# A helical minibinder on the loops and helices of a DUF6998 protein

The surface covered by this binder was made of an exposed loop, a neighboring helical stretch and parts of nearby strands. It belonged to a DUF6998 domain-containing protein from Actinomycetes, and the sequence used may represent just one domain of that protein.

Target sequence: MSSQSEDPEIDLTRMGVRSLLRLEAGIVAEFKRRGLVRTSNKPLGDIAEQIVLRARGGVLEPNSTKSHDVTTPTGVRIQVKAMGSRSAGVSAKFSPFRSFNFDTAIFLIFAAGSFDLMLGREVAAANVDAIARYSAHTNGKQPSLSQIRTLGDDVTDEMRTAYLALDL

The starting design was an 82-residue helical minibinder: GKSPADRIRDAKDLYESGKGLRKASNAVDDLAEEIFEELPDGDPDDVDAVRDAFEAYHLALDDKNIVAKLQELADTVEEALR

The two are predicted to dock like this:
Amino acid sequence: MSSQSEDPEIDLTRMGVRSLLRLEAGIVAEFKRRGLVRTSNKPLGDIAEQIVLRARGGVLEPNSTKSHDVTTPTGVRIQVKAMGSRSAGVSAKFSPFRSFNFDTAIFLIFAAGSFDLMLGREVAAANVDAIARYSAHTNGKQPSLSQIRTLGDDVTDEMRTAYLALDL
Amino acid sequence: GKSPADRIRDAKDLYESGKGLRKASNAVDDLAEEIFEELPDGDPDDVDAVRDAFEAYHLALDDKNIVAKLQELADTVEEALR
């Protein structure tokens, strides 16, 4: 049997968000297996911001705004944090907060392989500030998944609805 | 000192009492790297079991389930480190 076909063209414009996340993760994993990269910037954090924006409305702040990610139509300032659950393995800490000049934080935890949204918690800034440990290495306070998973309000279903809506 | 499994059980007891949830959570998080450093190299079944038990603990959403998952984690770690 002779194969004369070119490699299949991947049509990214027809892929849903979870499929795109899985493809991106697979490409990075192959680069790591080959020893070509040691870390990657993942789009999961940006997608999490879009989920929150769709769920709550308002505006996504420009990258130059350091205090928060989304401002709702009523002026609530939201910081968004994302994590892949299985990739954290032994210790599941979110990236550091370097200020608490925001009103509430939304934490979204995704299954590492499937990128299903597993957990969403919304926690007032003062409560994050109270529970998170300061790390001199990162010059910030880093909450862990263990600390936030029962704190504040469960927003999982709301965020799942918004996540599915990103596909169209 | 105490074994990692016994330290997880102490954290479970503290969690169950309701008097130290932050301390219990911190104790388990602090132990995680130490536990994986003690696991046998090249035995993926033990590593997978401990990782899955940590994931189940991390994803438990109410105090009763958290206490149950901490007990399962302690038992899993004890078996894996024998």

All structures and binding effects described here were computed, and however reasonable they look, none was measured. Each candidate was made from the best design so far and compared with it. Changes always refer to binder residues, and target residues are identified as such.

## Where helices 2 and 3 met the target

The first candidate, R22->W + R51->K, scored above the start. The starting design could not be placed reliably on the target, but this one could. W22, on helix 2, rested against target Q147, while K51, on helix 3, grazed target R86, G89 and V90. Replacing arginines may have suited a surface with several arginines of its own, although the result did not separate the changes. Both were carried forward.

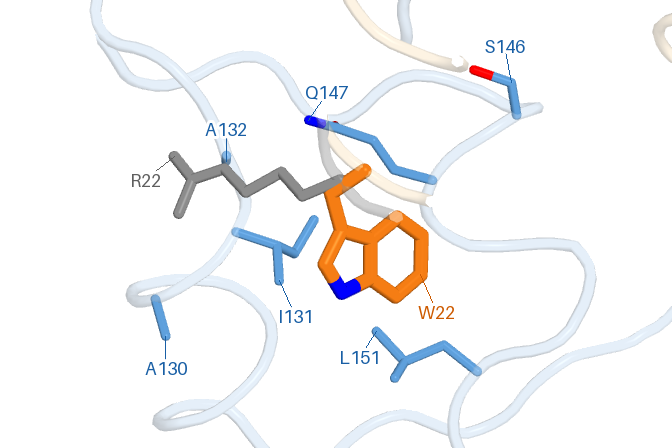
R22->W near target I131, S146 and Q147, with the old side chain in gray, the new one in orange and target residues in blue. In every panel, a dashed line is a polar contact in that particular model; only those that persist from model to model count as bonds in the text.

With D30->K + F54->S, predicted binding was greatly reduced. D30 had formed a salt bridge with target R133, and F54 had lain against target G89, but the variant had no dependable placement. Lysine would put like charges together, and serine would remove a broad nonpolar surface. Either could have caused the loss.

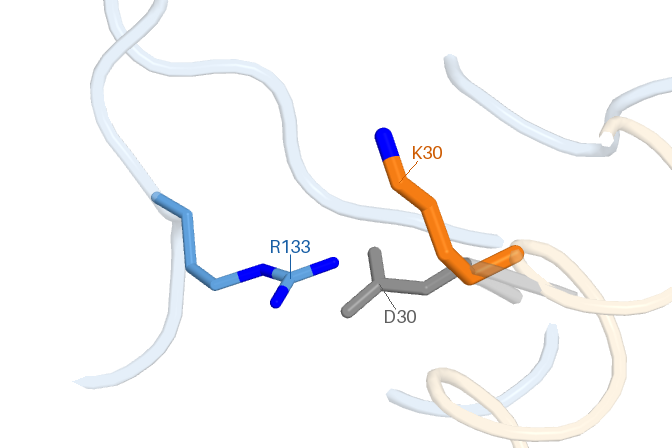
D30->K beside target R133, with the variant laid onto the earlier design's pose.

N26->L was computed to be strongly unfavorable. The asparagine had leaned on target R133 and hydrogen-bonded to target Q147; with leucine, the binder's position became uncertain. Leucine is similar in size but has no amide, which suggested that this site needed a polar partner.

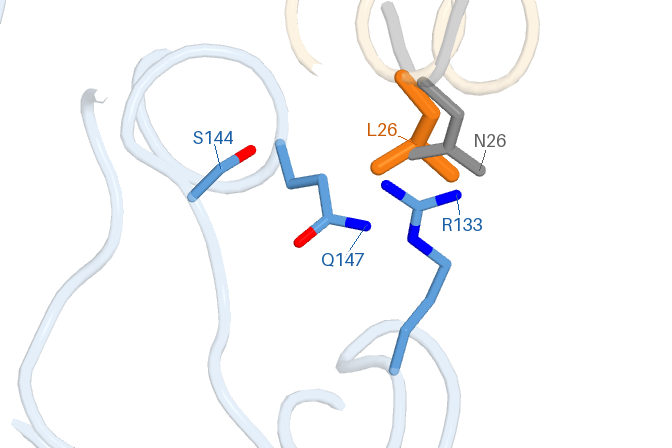
N26->L with target R133, S144 and Q147, the variant superimposed on the earlier design's pose.

## The end of helix 3, beside target R149

After H58->D, the modelled interface deteriorated sharply. H58 had sat against target A88, A92 and L145, hydrogen-bonding to the backbone of A88 and, through its own backbone, to target R149. No reliable complex emerged with aspartate. A short, charged side chain probably made a poor substitute for a ring among these nonpolar neighbors.

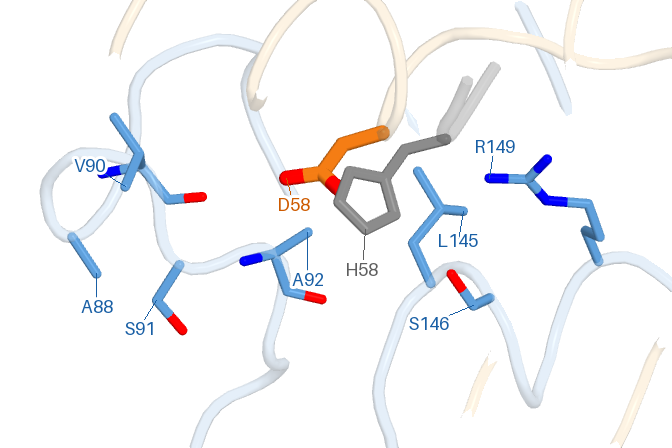
H58->D among target A88, A92, L145 and R149.

A60->S scored far below the best design so far. A60, in the loop after helix 3, had made a backbone hydrogen bond to target R149, and the serine variant had no well-defined binding position. Serine offers the same backbone groups, so that contact did not explain so large a loss.

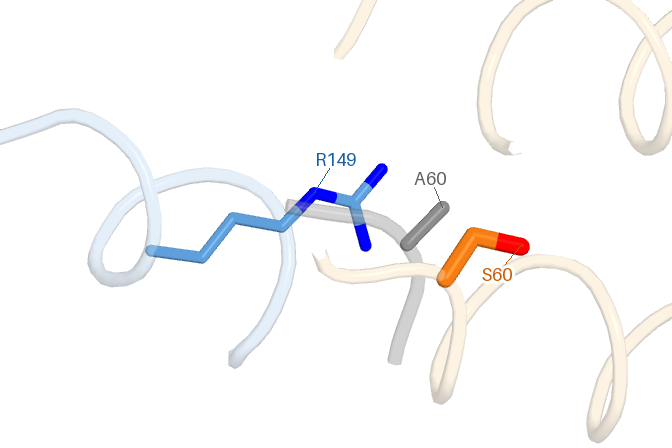
A60->S next to target R149.

## In and around the middle of the interface

For L21->R, predicted binding was greatly improved, and the change was kept. Neither leucine nor arginine at this helix 2 position made lasting contact with the target, and the backbone hydrogen bond from A60 to target R149 disappeared. The contacts therefore did not account for the gain. An effect on the binder's own helices or surface was possible, but remained a guess.

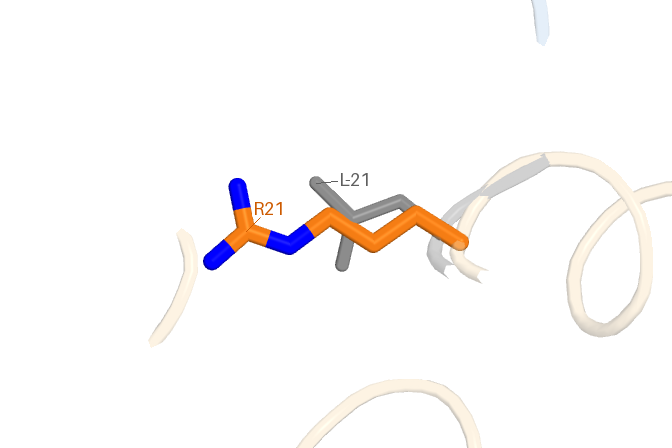
L21->R, with no target residue close enough to be drawn.

The next candidate, D29->E, scored far below this new best design. Aspartate had hydrogen-bonded to target S144 and S146. Glutamate kept the bond to S146 but merely rested against S144. Because the charge was unchanged, the likely problem was reach: an extra methylene group can carry a carboxylate past the spot where neighboring hydroxyls can share it.

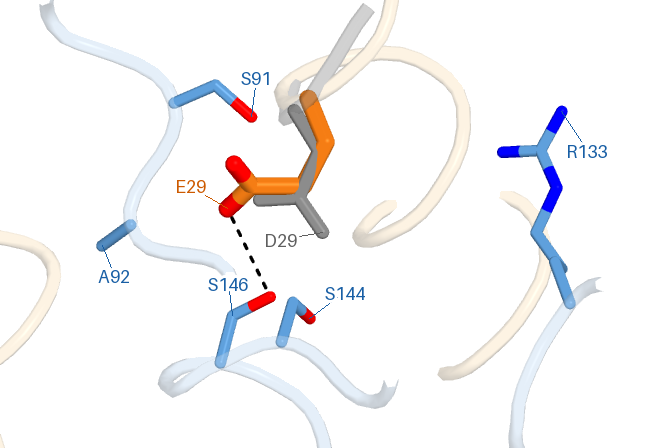
D29->E with target S144, S146 and R133.

K51->M + F54->D made the modelled interface deteriorate severely. K51 had been resting on target G89, which F54 only brushed, and afterward the binder could not be positioned with confidence. Methionine removed a charged amine, while aspartate replaced an aromatic ring with a charge that is costly to bury. Their separate effects could not be told apart.

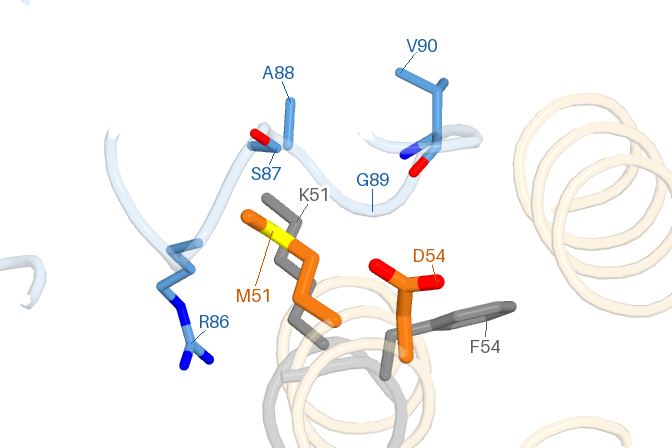
K51->M + F54->D along target R86 to V90, with the variant laid onto the earlier design's pose.

H58->E reduced predicted binding. Glutamate kept the backbone hydrogen bond to target R149 and added a bond to the backbone of target A92, but gave up histidine's packing against target A92 and L145. Elsewhere, binder E55 lost its hold on target S85, and binder S25 settled against target S146. Together with the aspartate result, this suggested that an acid fitted poorly here, even one able to find a hydrogen bond.

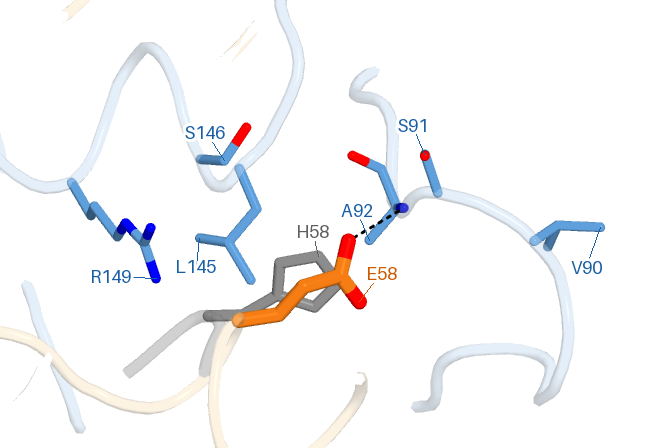
H58->E near target A92, L145, S146 and R149.

## The target's G89 to K93 loop and the helical patch nearby

F36->D was computed to be strongly favorable and was carried forward. Phenylalanine, on helix 2, had simply lain against target G89. Aspartate touched target G89 and V90, and hydrogen-bonded to the backbone of V90 and S91 as well as to the S91 side chain. Exposed loops often present unpaired backbone NH groups, which a compact carboxylate can satisfy and a phenyl ring cannot.

The effect also spread. Binder I35 came to rest on target V90, while K51 gained contact with target R86 and a hydrogen bond to the backbone of target A88. The smaller side chain may have let the loop sit more snugly against both helices.

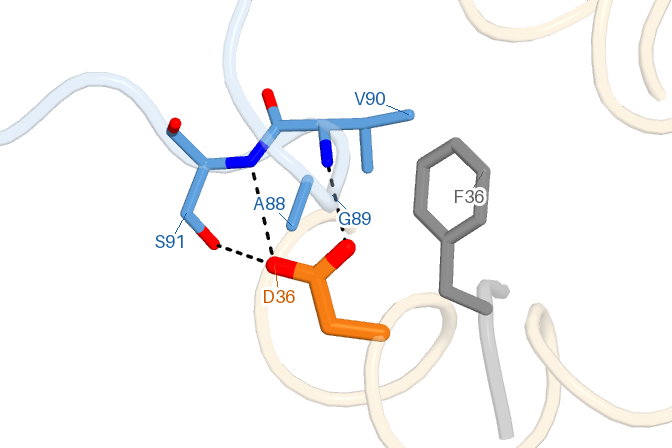
F36->D beside target A88, G89, V90 and S91.

W22->R left predicted binding essentially unchanged. Tryptophan had covered target I131 and Q147, whereas arginine touched only I131, perhaps through its long aliphatic stem. The ring was thus dispensable in this setting. That hinted at a role for K51 in the first candidate's gain, though the design had changed since then. W22 stayed.

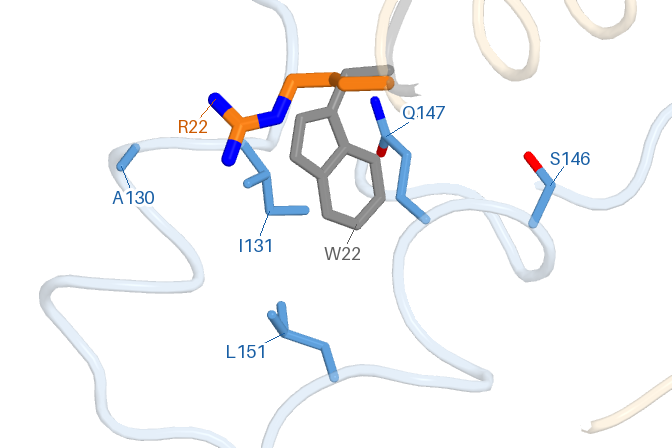
W22->R near target I131, Q147 and L151.

The pair K51->N + Y57->Q scored far below the best design so far. K51 had engaged target R86, A88 and G89. Y57, on helix 3, had lain against target S146 and R149, hydrogen-bonding to R149 through both backbone and side chain. The variant had no trustworthy placement. Asparagine lacks lysine's reach and glutamine lacks tyrosine's flat face, so either change may have been responsible.

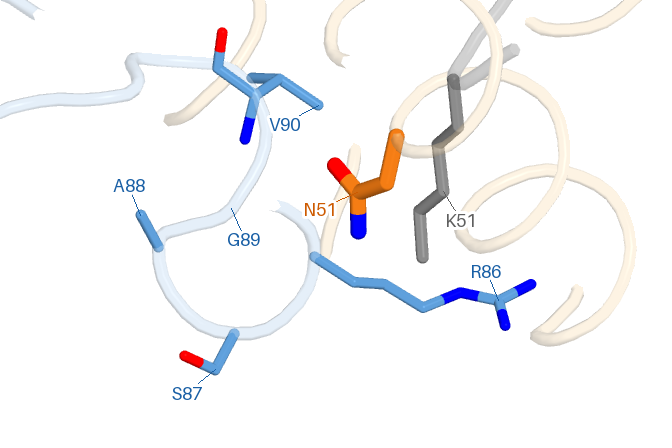
K51->N with target R86, A88 and G89.

Predicted binding was reduced by E33->Y. The glutamate, on helix 2, had formed a salt bridge with target K93. With tyrosine, the position offered only a backbone hydrogen bond to target S91, which apparently did not make up for the lost charge pairing.

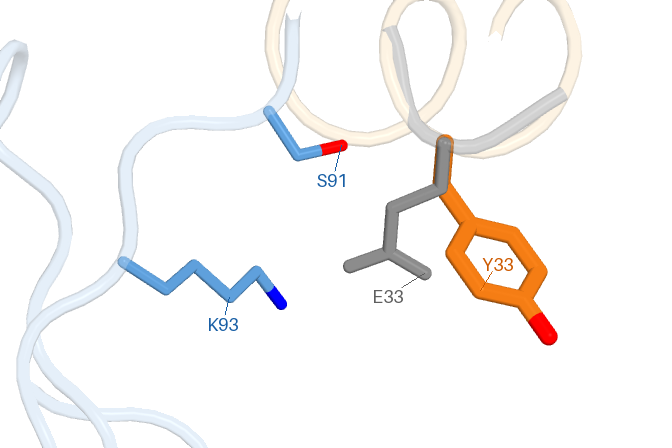
E33->Y with target S91 and K93.

With A32->I, the modelled interface deteriorated greatly. Both side chains touched target V90, but with isoleucine, I35 lost its contact with that valine, and D36 lost both its packing on target G89 and its bond to the V90 backbone. H58 gained contact with target A88, to little avail. The branched side chain probably wedged the loop away from helix 2.

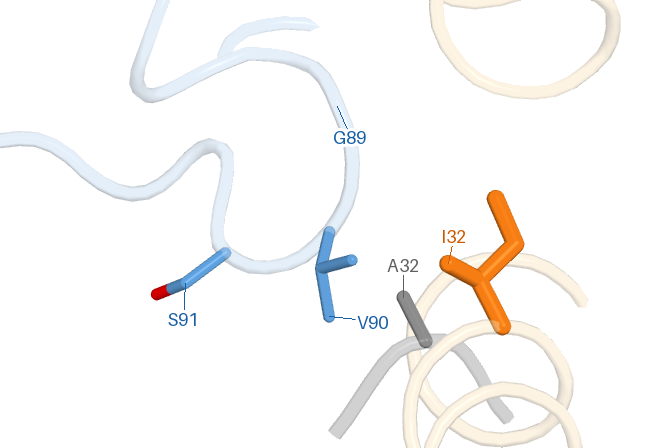
A32->I against target G89, V90 and S91.

## From target R86 across to R149

S25->Q + D48->S scored about level with the best design so far and was not kept. S25 had only skimmed target S146, whereas glutamine lay against it and hydrogen-bonded to its backbone and to target R149. On helix 3, the salt bridge from D48 to target R86 gave way to a faint serine contact. A gain may have offset a loss, or neither change may have mattered much.

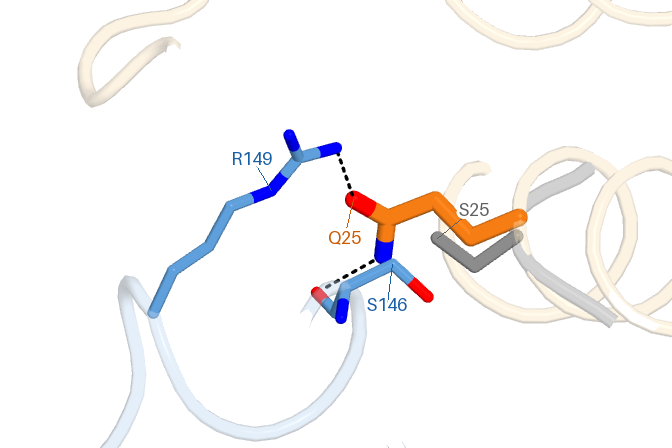
S25->Q with target S146 and R149.

E55->K + L61->I was computed to be highly unfavorable. E55 had hydrogen-bonded to target S85 and paired with target R86, but lysine only grazed target S85, A88 and G89. Position 61 touched target L119 with either side chain. Binder W22, I35 and D36 lost some packing, while S25, N26 and H58 gained contacts. Charge reversal beside the arginine was the likelier cause, although it was not tested alone.

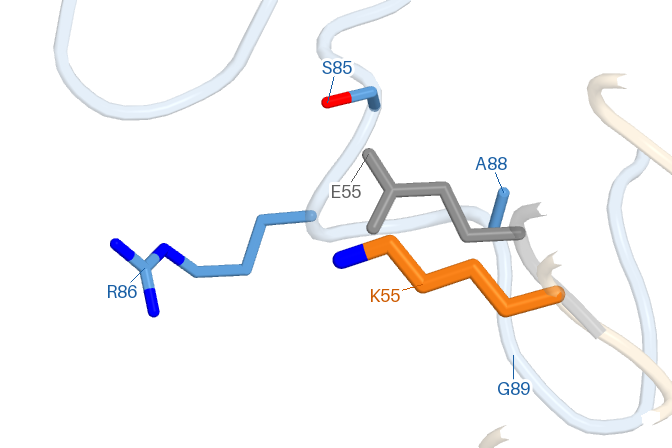
E55->K near target S85, R86, A88 and G89.

Predicted binding fell steeply with D52->T + A60->D. Threonine reduced a salt bridge with target R86 to a hydrogen bond, and position 60 remained only lightly in touch with target R149. K51 and E55 also lost contacts with target R86, and I66, on helix 4, left target R149, while H58 gained a bond to the backbone of target V90. The network around R86 may have depended on D52, but the change at position 60 could have contributed too.

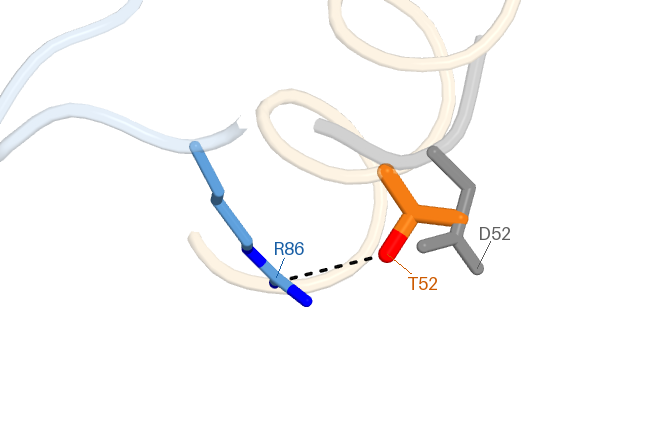
D52->T beside target R86.

H58->L was computed to be roughly neutral, and histidine was retained. Leucine preserved the packing against target A92 and L145 and also reached target S146. A32 gained contact with target S91 and K51 with target V90, while D36 lost its bond to the S91 side chain. Since leucine was tolerated and both acids were not, position 58 seemed to need bulk without negative charge more than histidine itself.

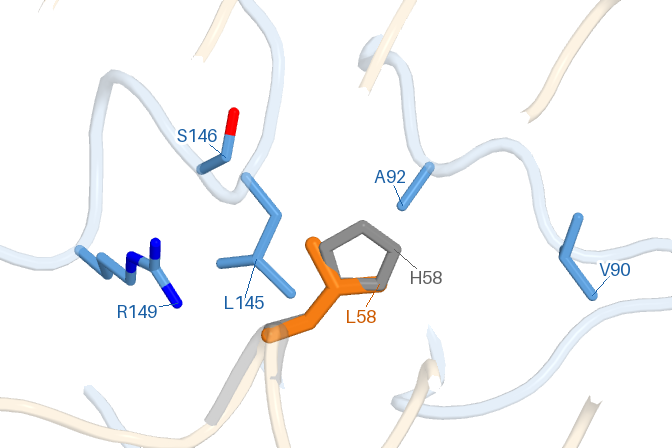
H58->L among target A92, L145 and S146.

## The interface as a whole

The best design overall carried L21->R + R22->W + F36->D + R51->K. It scored far above the start, and its interface was predicted with confidence.

Final sequence: GKSPADRIRDAKDLYESGKGRWKASNAVDDLAEEIDEELPDGDPDDVDAVKDAFEAYHLALDDKNIVAKLQELADTVEEALR

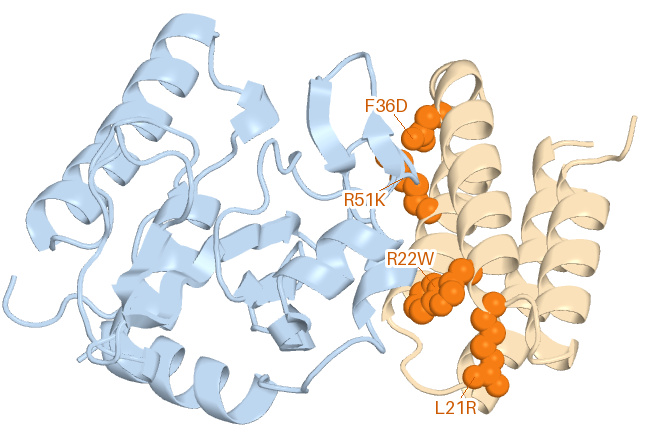
The whole final complex, with the target in pale blue, the binder in pale orange and the side chains that differ from the start as orange spheres.

On helix 2, the predictions favored polar side chains of closely matched length: aspartate at 36 for the target's V90 and S91 backbone, aspartate at 29 for target S144 and S146, and asparagine at 26 for target Q147. They also favored an acid at 33 facing target K93 and a small residue at 32 beside target V90. Position 22 accepted tryptophan or arginine, and arginine was preferred to leucine at 21 for reasons the contacts did not reveal.

On helix 3, the predictions favored histidine or leucine at 58, against target A92 and L145. The best model surrounded target R86 with D48, D52 and E55, laid K51 and F54 along the target's loop, and set Y57 against target R149. These positions, like D30 opposite target R133, were changed only in pairs, so their individual importance was less certain, and D48 was replaced in one pair without net cost.

The predictions argued against acids at 58, extra length at 29, bulk at 32 and nonpolar side chains at 26 or 36. More tentatively, they also argued against removing the aromatic rings at 54 and 57 or putting lysine in place of the acids that faced the target's arginines.